Side-chain replacements in a minibinder against a Peptoniphilus protein

The target is the putative Se/S carrier protein-like domain-containing protein from Peptoniphilus.

Target sequence: MSEKVVIVTFESVTDAMAMEEAVKGSGLNGMLIPLPDELSAGCGYAWKHVLAEREPLEALIGEKALDYDKLLEWER

Starting binder sequence: MSREEYLRALELLEDPDAELSEEEWYEIFRAAGFSRQSSRMFADWMRRRRGGEDEEEYRAVREEVRRRIERKLQ

Computed backbone of the complex, before any changes:
Amino acid sequence: MSEKVVIVTFESVTDAMAMEEAVKGSGLNGMLIPLPDELSAGCGYAWKHVLAEREPLEALIGEKALDYDKLLEWER
Amino acid sequence: MSREEYLRALELLEDPDAELSEEEWYEIFRAAGFSRQSSRMFADWMRRRRGGEDEEEYRAVREEVRRRIERKLQ
């Protein structure tokens, strides 16, 4: 069964670290994964997030001024 | 995580020239509060990146993780 998720990519590992810290402190639901082969980004890790939480994730990103490369909905 | 575990992680980071093992990096990232999965991925990254063309990013990650562990001791 396919699932659609939010994927956030990063230019650096420190940006990925900041994303995980912020999300874990917020109680939202996501995790770091290896960057899917279909995507091209500066670092080899991506944040995978529950689609239903896209809006609160975007709000958290703005609130914490988190840096990222791309934020997209992705289906595997 | 205990105060002793935080202090151990900082001890490992004390010598910037030390070659830390992947397992030592794993424990350091765990002490900084990262998940088991993320800690394993970052530890593998640190092991592969020491002394390479990404030395600046290696140093930035090392300093950031140290700072996060220090915050947990406050």

All structures and effects on binding described here are computed, and none has been tested by experiment.

(1) For W45H against the starting design, the predicted advantage in binding goes to the starting design. In helix 3 of the binder, tryptophan and histidine both rest against target V13 and Y45. The partners stay the same, so the cost may lie in the smaller ring covering less of this hydrophobic surface with nothing to compensate.

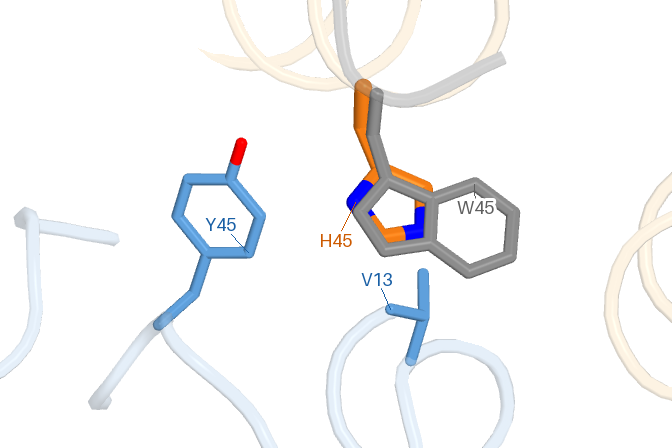
W45H beside target V13 and Y45, with the old side chain in gray, the new one in orange and target residues in blue. Throughout, dashed lines are the polar contacts of just the one model drawn; the description keeps to bonds found in a majority of the models.

(2) Predicted binding after F34L is better than that of the starting design. The phenylalanine in this binder loop touches target M17 and E20, whereas leucine touches only M17. Backbone hydrogen bonds from binder S35 to target E20 and from binder M41 to target Y45 also disappear, so the contacts do not explain the gain. F34L is carried forward.

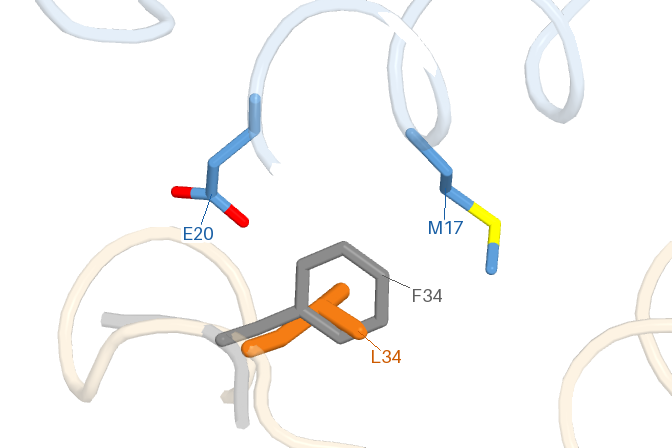
F34L with target M17 and E20.

(3) The replacement F42L is computed to improve binding over the best design so far. From helix 3, phenylalanine reaches target V13, M17, L32 and Y45, while leucine keeps only M17 and Y45. Both backbone hydrogen bonds lost in step 2 return, which suggests that the smaller hydrophobic side chain lets the helix settle more comfortably. F42L is retained alongside F34L.

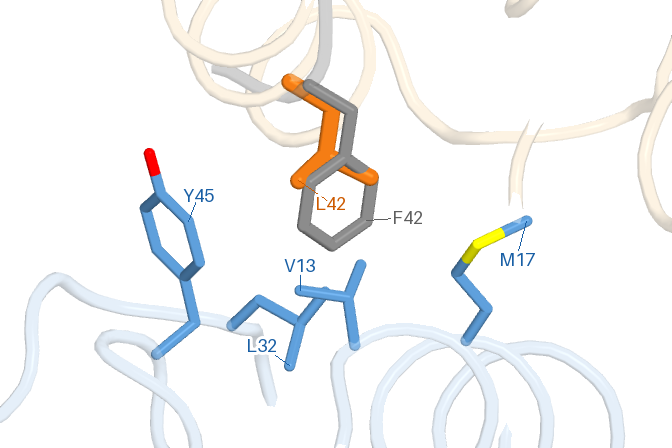
F42L among target V13, M17, L32 and Y45.

(4) Following Q37S/D44R/R68M, the binder is expected to hold the target less tightly. In helix 3, S37 loses the glutamine's hydrogen bond to the backbone of target L32 and only grazes target M31, while position 44 has no stable partner before or after. In helix 4, M68 still lies against target E21 but gives up the arginine's salt bridge to it and its contacts with target M17. Binder M41 also loses its backbone hydrogen bond to target Y45. The missing polar interactions are a plausible cause, though no single replacement can be blamed.

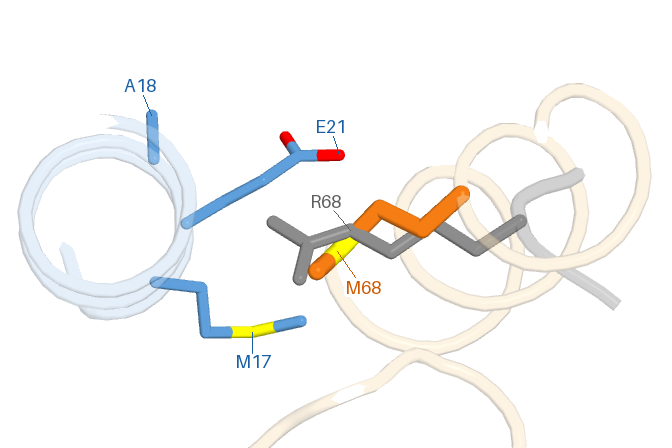
R68M with target M17, A18 and E21.

(5) Relative to the best design so far, R66K leaves the modeled association essentially unaltered. Neither side chain at this helix 4 position makes lasting contact with the target, and the positive charge is conserved. The binder keeps R66.

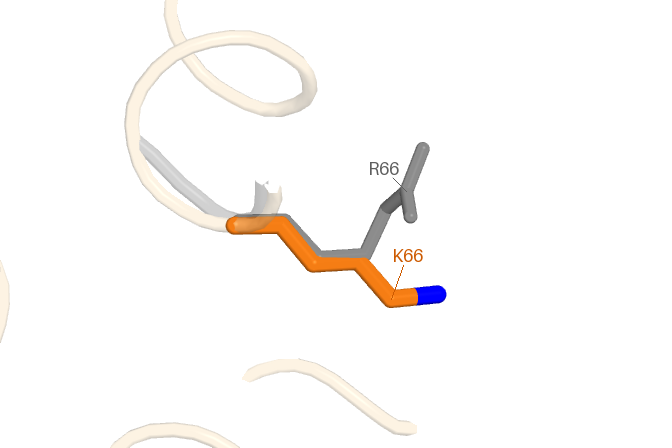
R66K, with no target residue near enough to be drawn.

(6) In the model, A60P seems to disfavor complex formation. Both residues merely brush target T14, but nearby binder E57 loses its packing against target V13 and its hydrogen bond to that residue's backbone. Proline lacks the amide hydrogen that a helix needs, so it may distort helix 4 and displace E57.

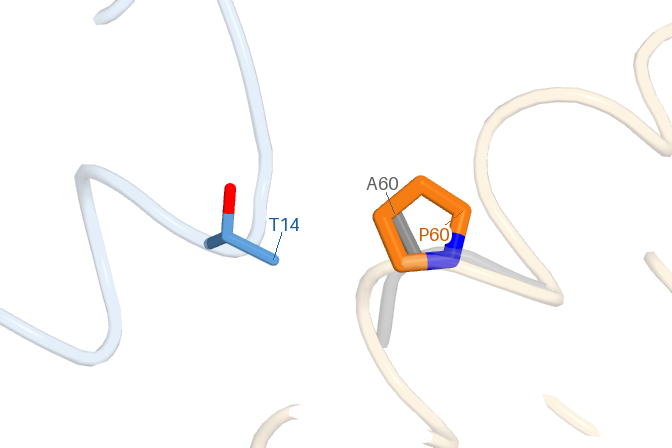
A60P next to target T14.

(7) Between L34F/Q37Y/V61I and the best design so far, the latter has a large predicted advantage. Beforehand, loop residue L34 contacts target M17, Q37 in helix 3 touches target M31 and bonds to the backbone of target L32, and V61 in helix 4 covers target V13 and M17. The variant cannot be placed reliably on the target. Each replacement adds bulk, so crowding is possible, but their effects cannot be separated.

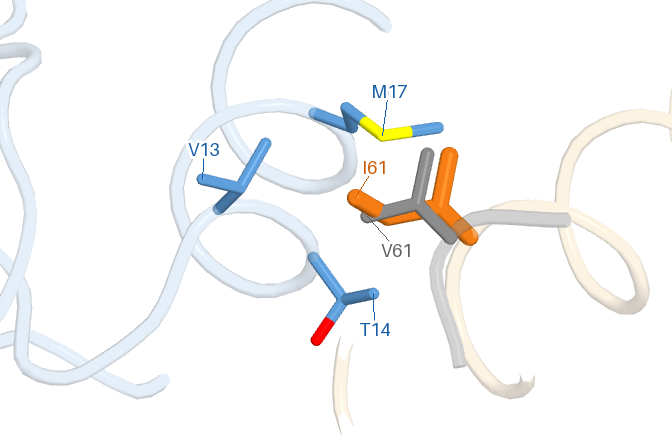
V61I with target V13, T14 and M17.

(8) Computed binding after E57T is far worse than that of the best design so far. The glutamate in helix 4 lies against target V13 and hydrogen bonds to its backbone. No dependable bound structure emerges with threonine, which is perhaps too short to make that bond and, being beta-branched, is less suited to a helix.

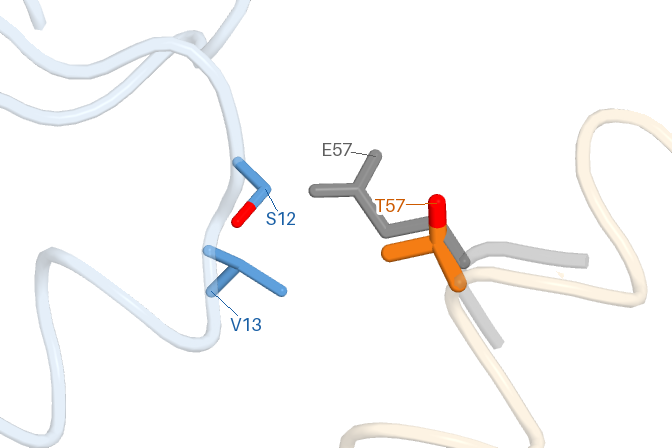
E57T near target S12 and V13.

(9) For W45H/E64Q/R68M, the prediction is improved binding. Binder H45 keeps the contacts with target V13 and Y45 and adds a hydrogen bond to Y45. In helix 4, Q64 removes a negative charge close to target E21, stays on target M17, and gains both packing and a hydrogen bond to the backbone at target T14. Binder M68 forgoes the arginine's polar bonds but lies against target M17 and E21. Elsewhere, binder F29 meets target M17, binder L34 shifts to target E20, and binder M41 and E57 lose their hydrogen bonds to the target. W45H fares worse alone and R68M belongs to a losing set in step 4, so E64Q is a tempting explanation, but no variant isolates it. All three are carried forward.

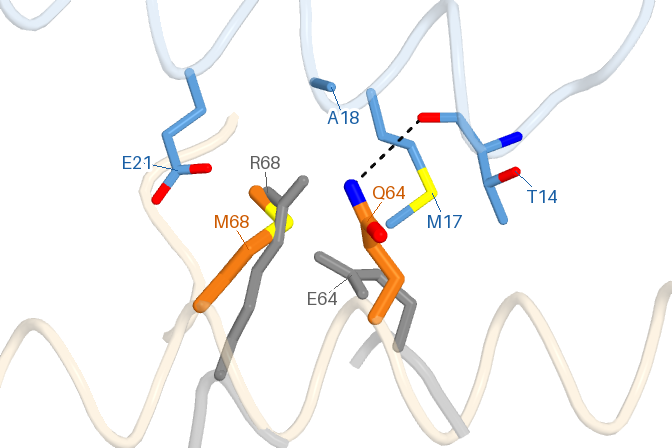
R68M and E64Q with target T14, M17, A18 and E21.

(10) Following L34A/L42D/Q64M, the binder is predicted to bind far less tightly, and its position on the target is uncertain. Alanine shortens the loop side chain that meets target E20, aspartate puts a charge where leucine meets target M17 and Y45, and methionine cannot reproduce the glutamine's hydrogen bond to target T14. Any of these might contribute.

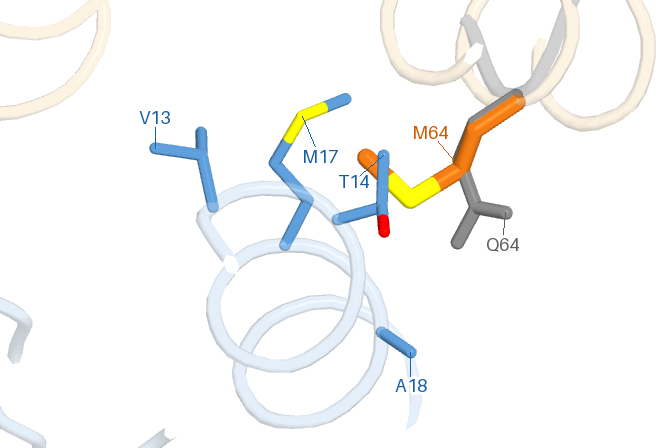
Q64M, with the variant laid onto the earlier design's pose, beside target V13, T14, M17 and A18.

(11) The reversion L34F does not appreciably alter the computed association. Phenylalanine keeps the loop's contact with target E20 and adds target M17. However, binder F29 leaves M17, binder S35 loses a hydrogen bond to E20, and binder L42 leaves target Y45. These changes may cancel, and the benefit of leucine in step 2 appears to depend on its surroundings. L34 stays.

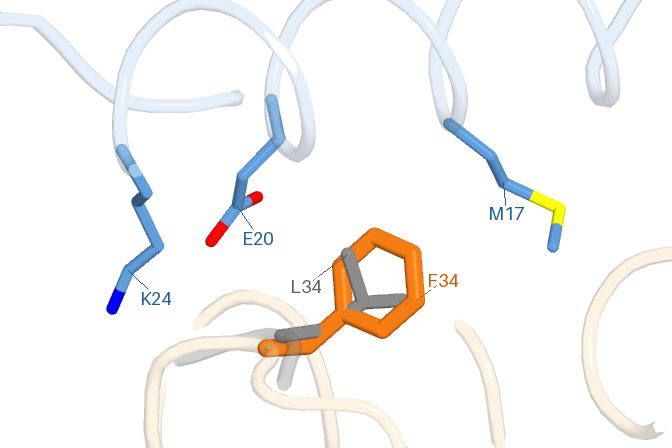
L34F with target M17, E20 and K24.

(12) F29R seems, by prediction, to strongly disfavor complex formation. The phenylalanine extends from helix 2 to target M17, and the arginine variant yields no trustworthy arrangement of the complex. A charged group is probably a poor partner for the methionine, and it may also disturb the binder's own packing.

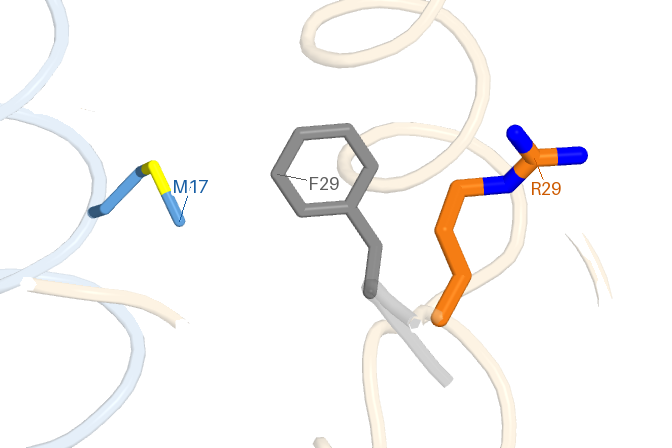
F29R beside target M17.

(13) For S38T/M41V/L42F against the best design so far, the modeled advantage lies heavily with the existing design. All three sit in helix 3. T38 retains the hydrogen bond to target E20 and adds packing on target E20 and L32, and F42 regains target V13 and L32. V41 keeps target Y45 but loses the methionine's reach to target L32, I33 and P34. That loss may matter, and step 3 already favors leucine at position 42, but the effects are confounded.

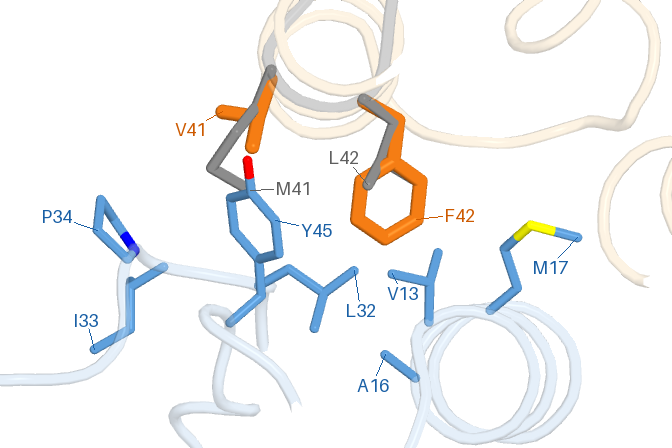
L42F and M41V with target V13, A16, M17, L32, I33, P34 and Y45.

(14) Predicted binding after V65L is on par with that of the best design so far. Valine in helix 4 scarcely reaches target M17, while the longer leucine rests against it. The extra contact may add little because other binder residues already surround that methionine. V65 is kept.

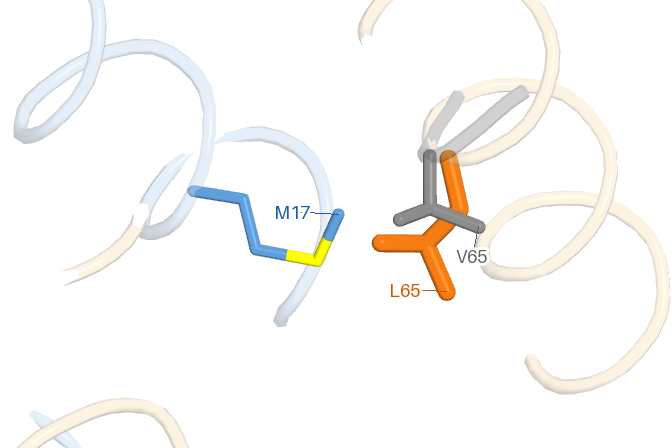
V65L next to target M17.

(15) The replacement M68F is computed to weaken binding greatly. The ring in helix 4 stays on target M17 but trades target E21 for A18. Binder R71 loses its salt bridge to target E21, and binder Q37 its hydrogen bond to target L32, although binder L34, M41 and L42 gain contacts. The rigid ring may shift the binder at the expense of these polar anchors.

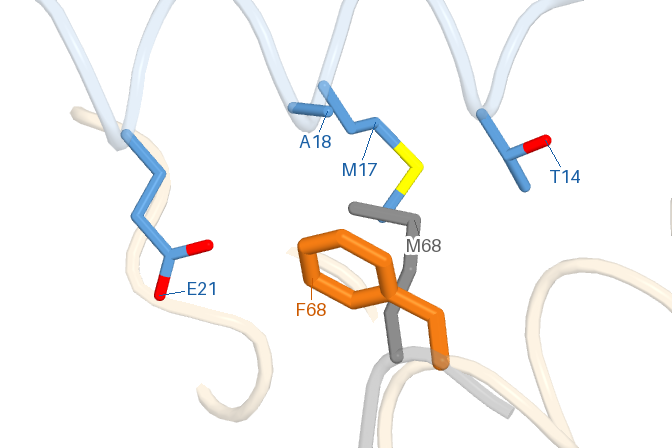
M68F, with the old binder laid onto the new pose, beside target T14, M17, A18 and E21.

(16) Following S38K, the binder is expected to hold the target much less tightly. The serine in helix 3 hydrogen bonds to target E20, and with lysine no reliable placement is found. Although lysine complements the glutamate's charge, it is probably too long for a site where serine already reaches its partner.

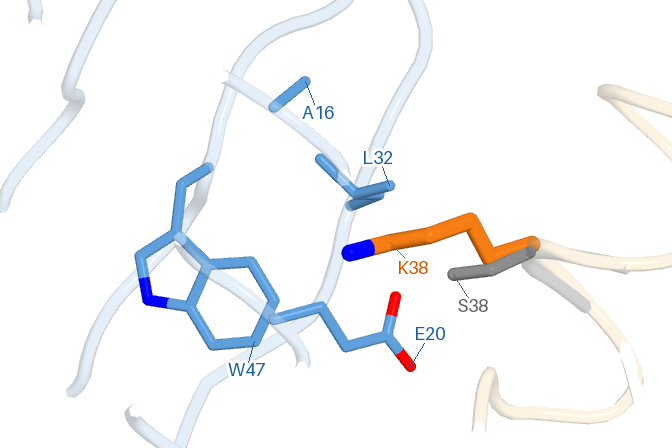
S38K, with the variant laid onto the earlier design's pose, among target A16, E20, L32 and W47.

(17) Relative to the best design so far, M41F sharply weakens the predicted association. Phenylalanine keeps target P34 and Y45 and gains a backbone hydrogen bond to Y45, but it misses target L32 and I33. Target Y45 also loses its packing with binder L42 and its hydrogen bond with binder H45. A flat ring apparently cannot follow the target strand as flexible methionine does.

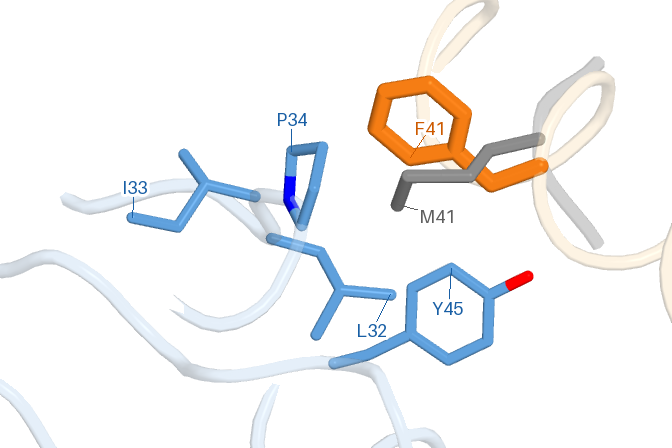
M41F with target L32, I33, P34 and Y45.

(18) V65A seems to leave modeled complex formation unaffected. Alanine, like valine, makes only glancing contact with target M17. Together with step 14, this suggests that the size of this helix 4 side chain matters little within the range tried. V65 again remains.

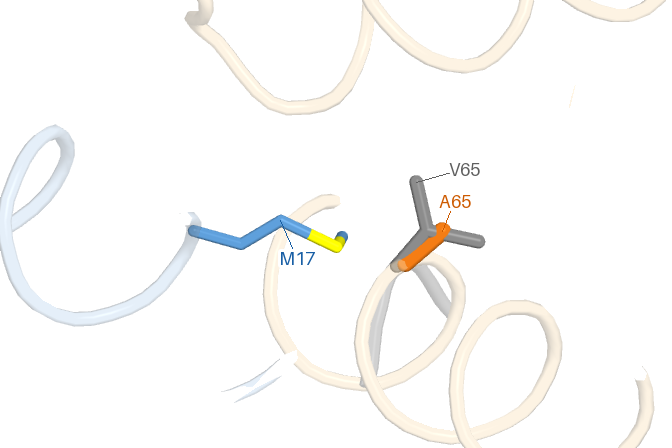
V65A next to target M17.

(19) Comparing M41Y with the best design so far, the predicted advantage goes to the latter. Tyrosine, like phenylalanine, contacts target P34 and Y45 and makes a backbone hydrogen bond to Y45, while target L32 and I33 lose their contact with this position and binder H45 loses its hydrogen bond. The penalty is smaller than for M41F, but it again suggests that a ring fits this site poorly.

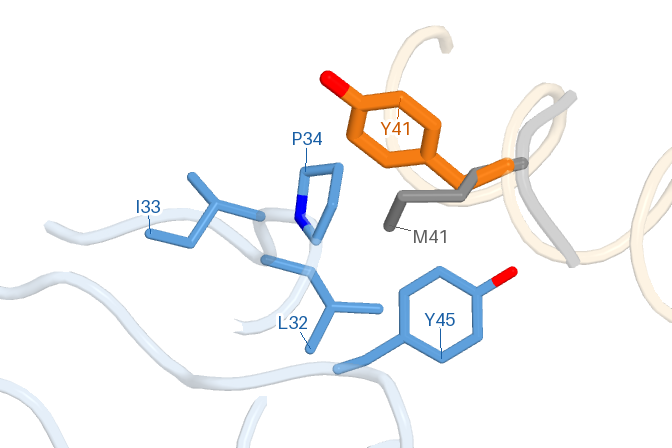
M41Y with target L32, I33, P34 and Y45.

The best design overall is that of step 9, which carries F34L/F42L/W45H/E64Q/R68M. It is predicted to bind far better than the starting design, and its interface is modeled with confidence.

Final binder sequence: MSREEYLRALELLEDPDAELSEEEWYEIFRAAGLSRQSSRMLADHMRRRRGGEDEEEYRAVREQVRRMIERKLQ

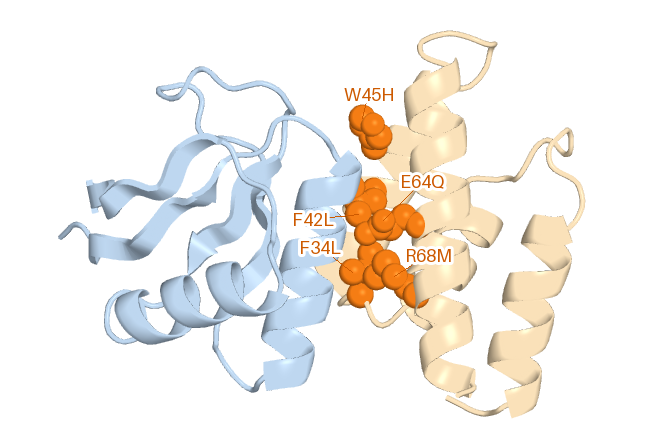
The final complex, with the target in pale blue, the binder in pale orange and the side chains that differ from the start as orange spheres.

The predictions favor a binder that covers target V13, M17 and Y45 with well-fitted, largely nonpolar side chains. On the binder, this means phenylalanine at 29, leucine in preference to phenylalanine at 42, and a flexible methionine at 41 that extends along target L32, I33 and P34. Binder V61 completes the patch, though it is never varied alone. Position 34 accepts leucine or phenylalanine in the final setting, while 65 and 66 tolerate the replacements tried.

Around this patch, the favored design has polar groups of suitable length. Binder S35 and S38 bond to target E20, binder Q37 bonds to the backbone of target L32, and binder R71 pairs with target E21. Glutamate is strongly preferred to threonine at binder 57, beside target V13. Binder H45, Q64 and M68 are supported only as a set, which supplies hydrogen bonds to target Y45 and T14 and removes an acidic neighbor of target E21.

The predictions argue against aromatic rings at binder 41 and 68, long cationic side chains at 29 and 38, and proline at 60 within helix 4. Additional contacts do not by themselves improve predicted binding, which appears to depend more on how well each side chain's length and shape match its site.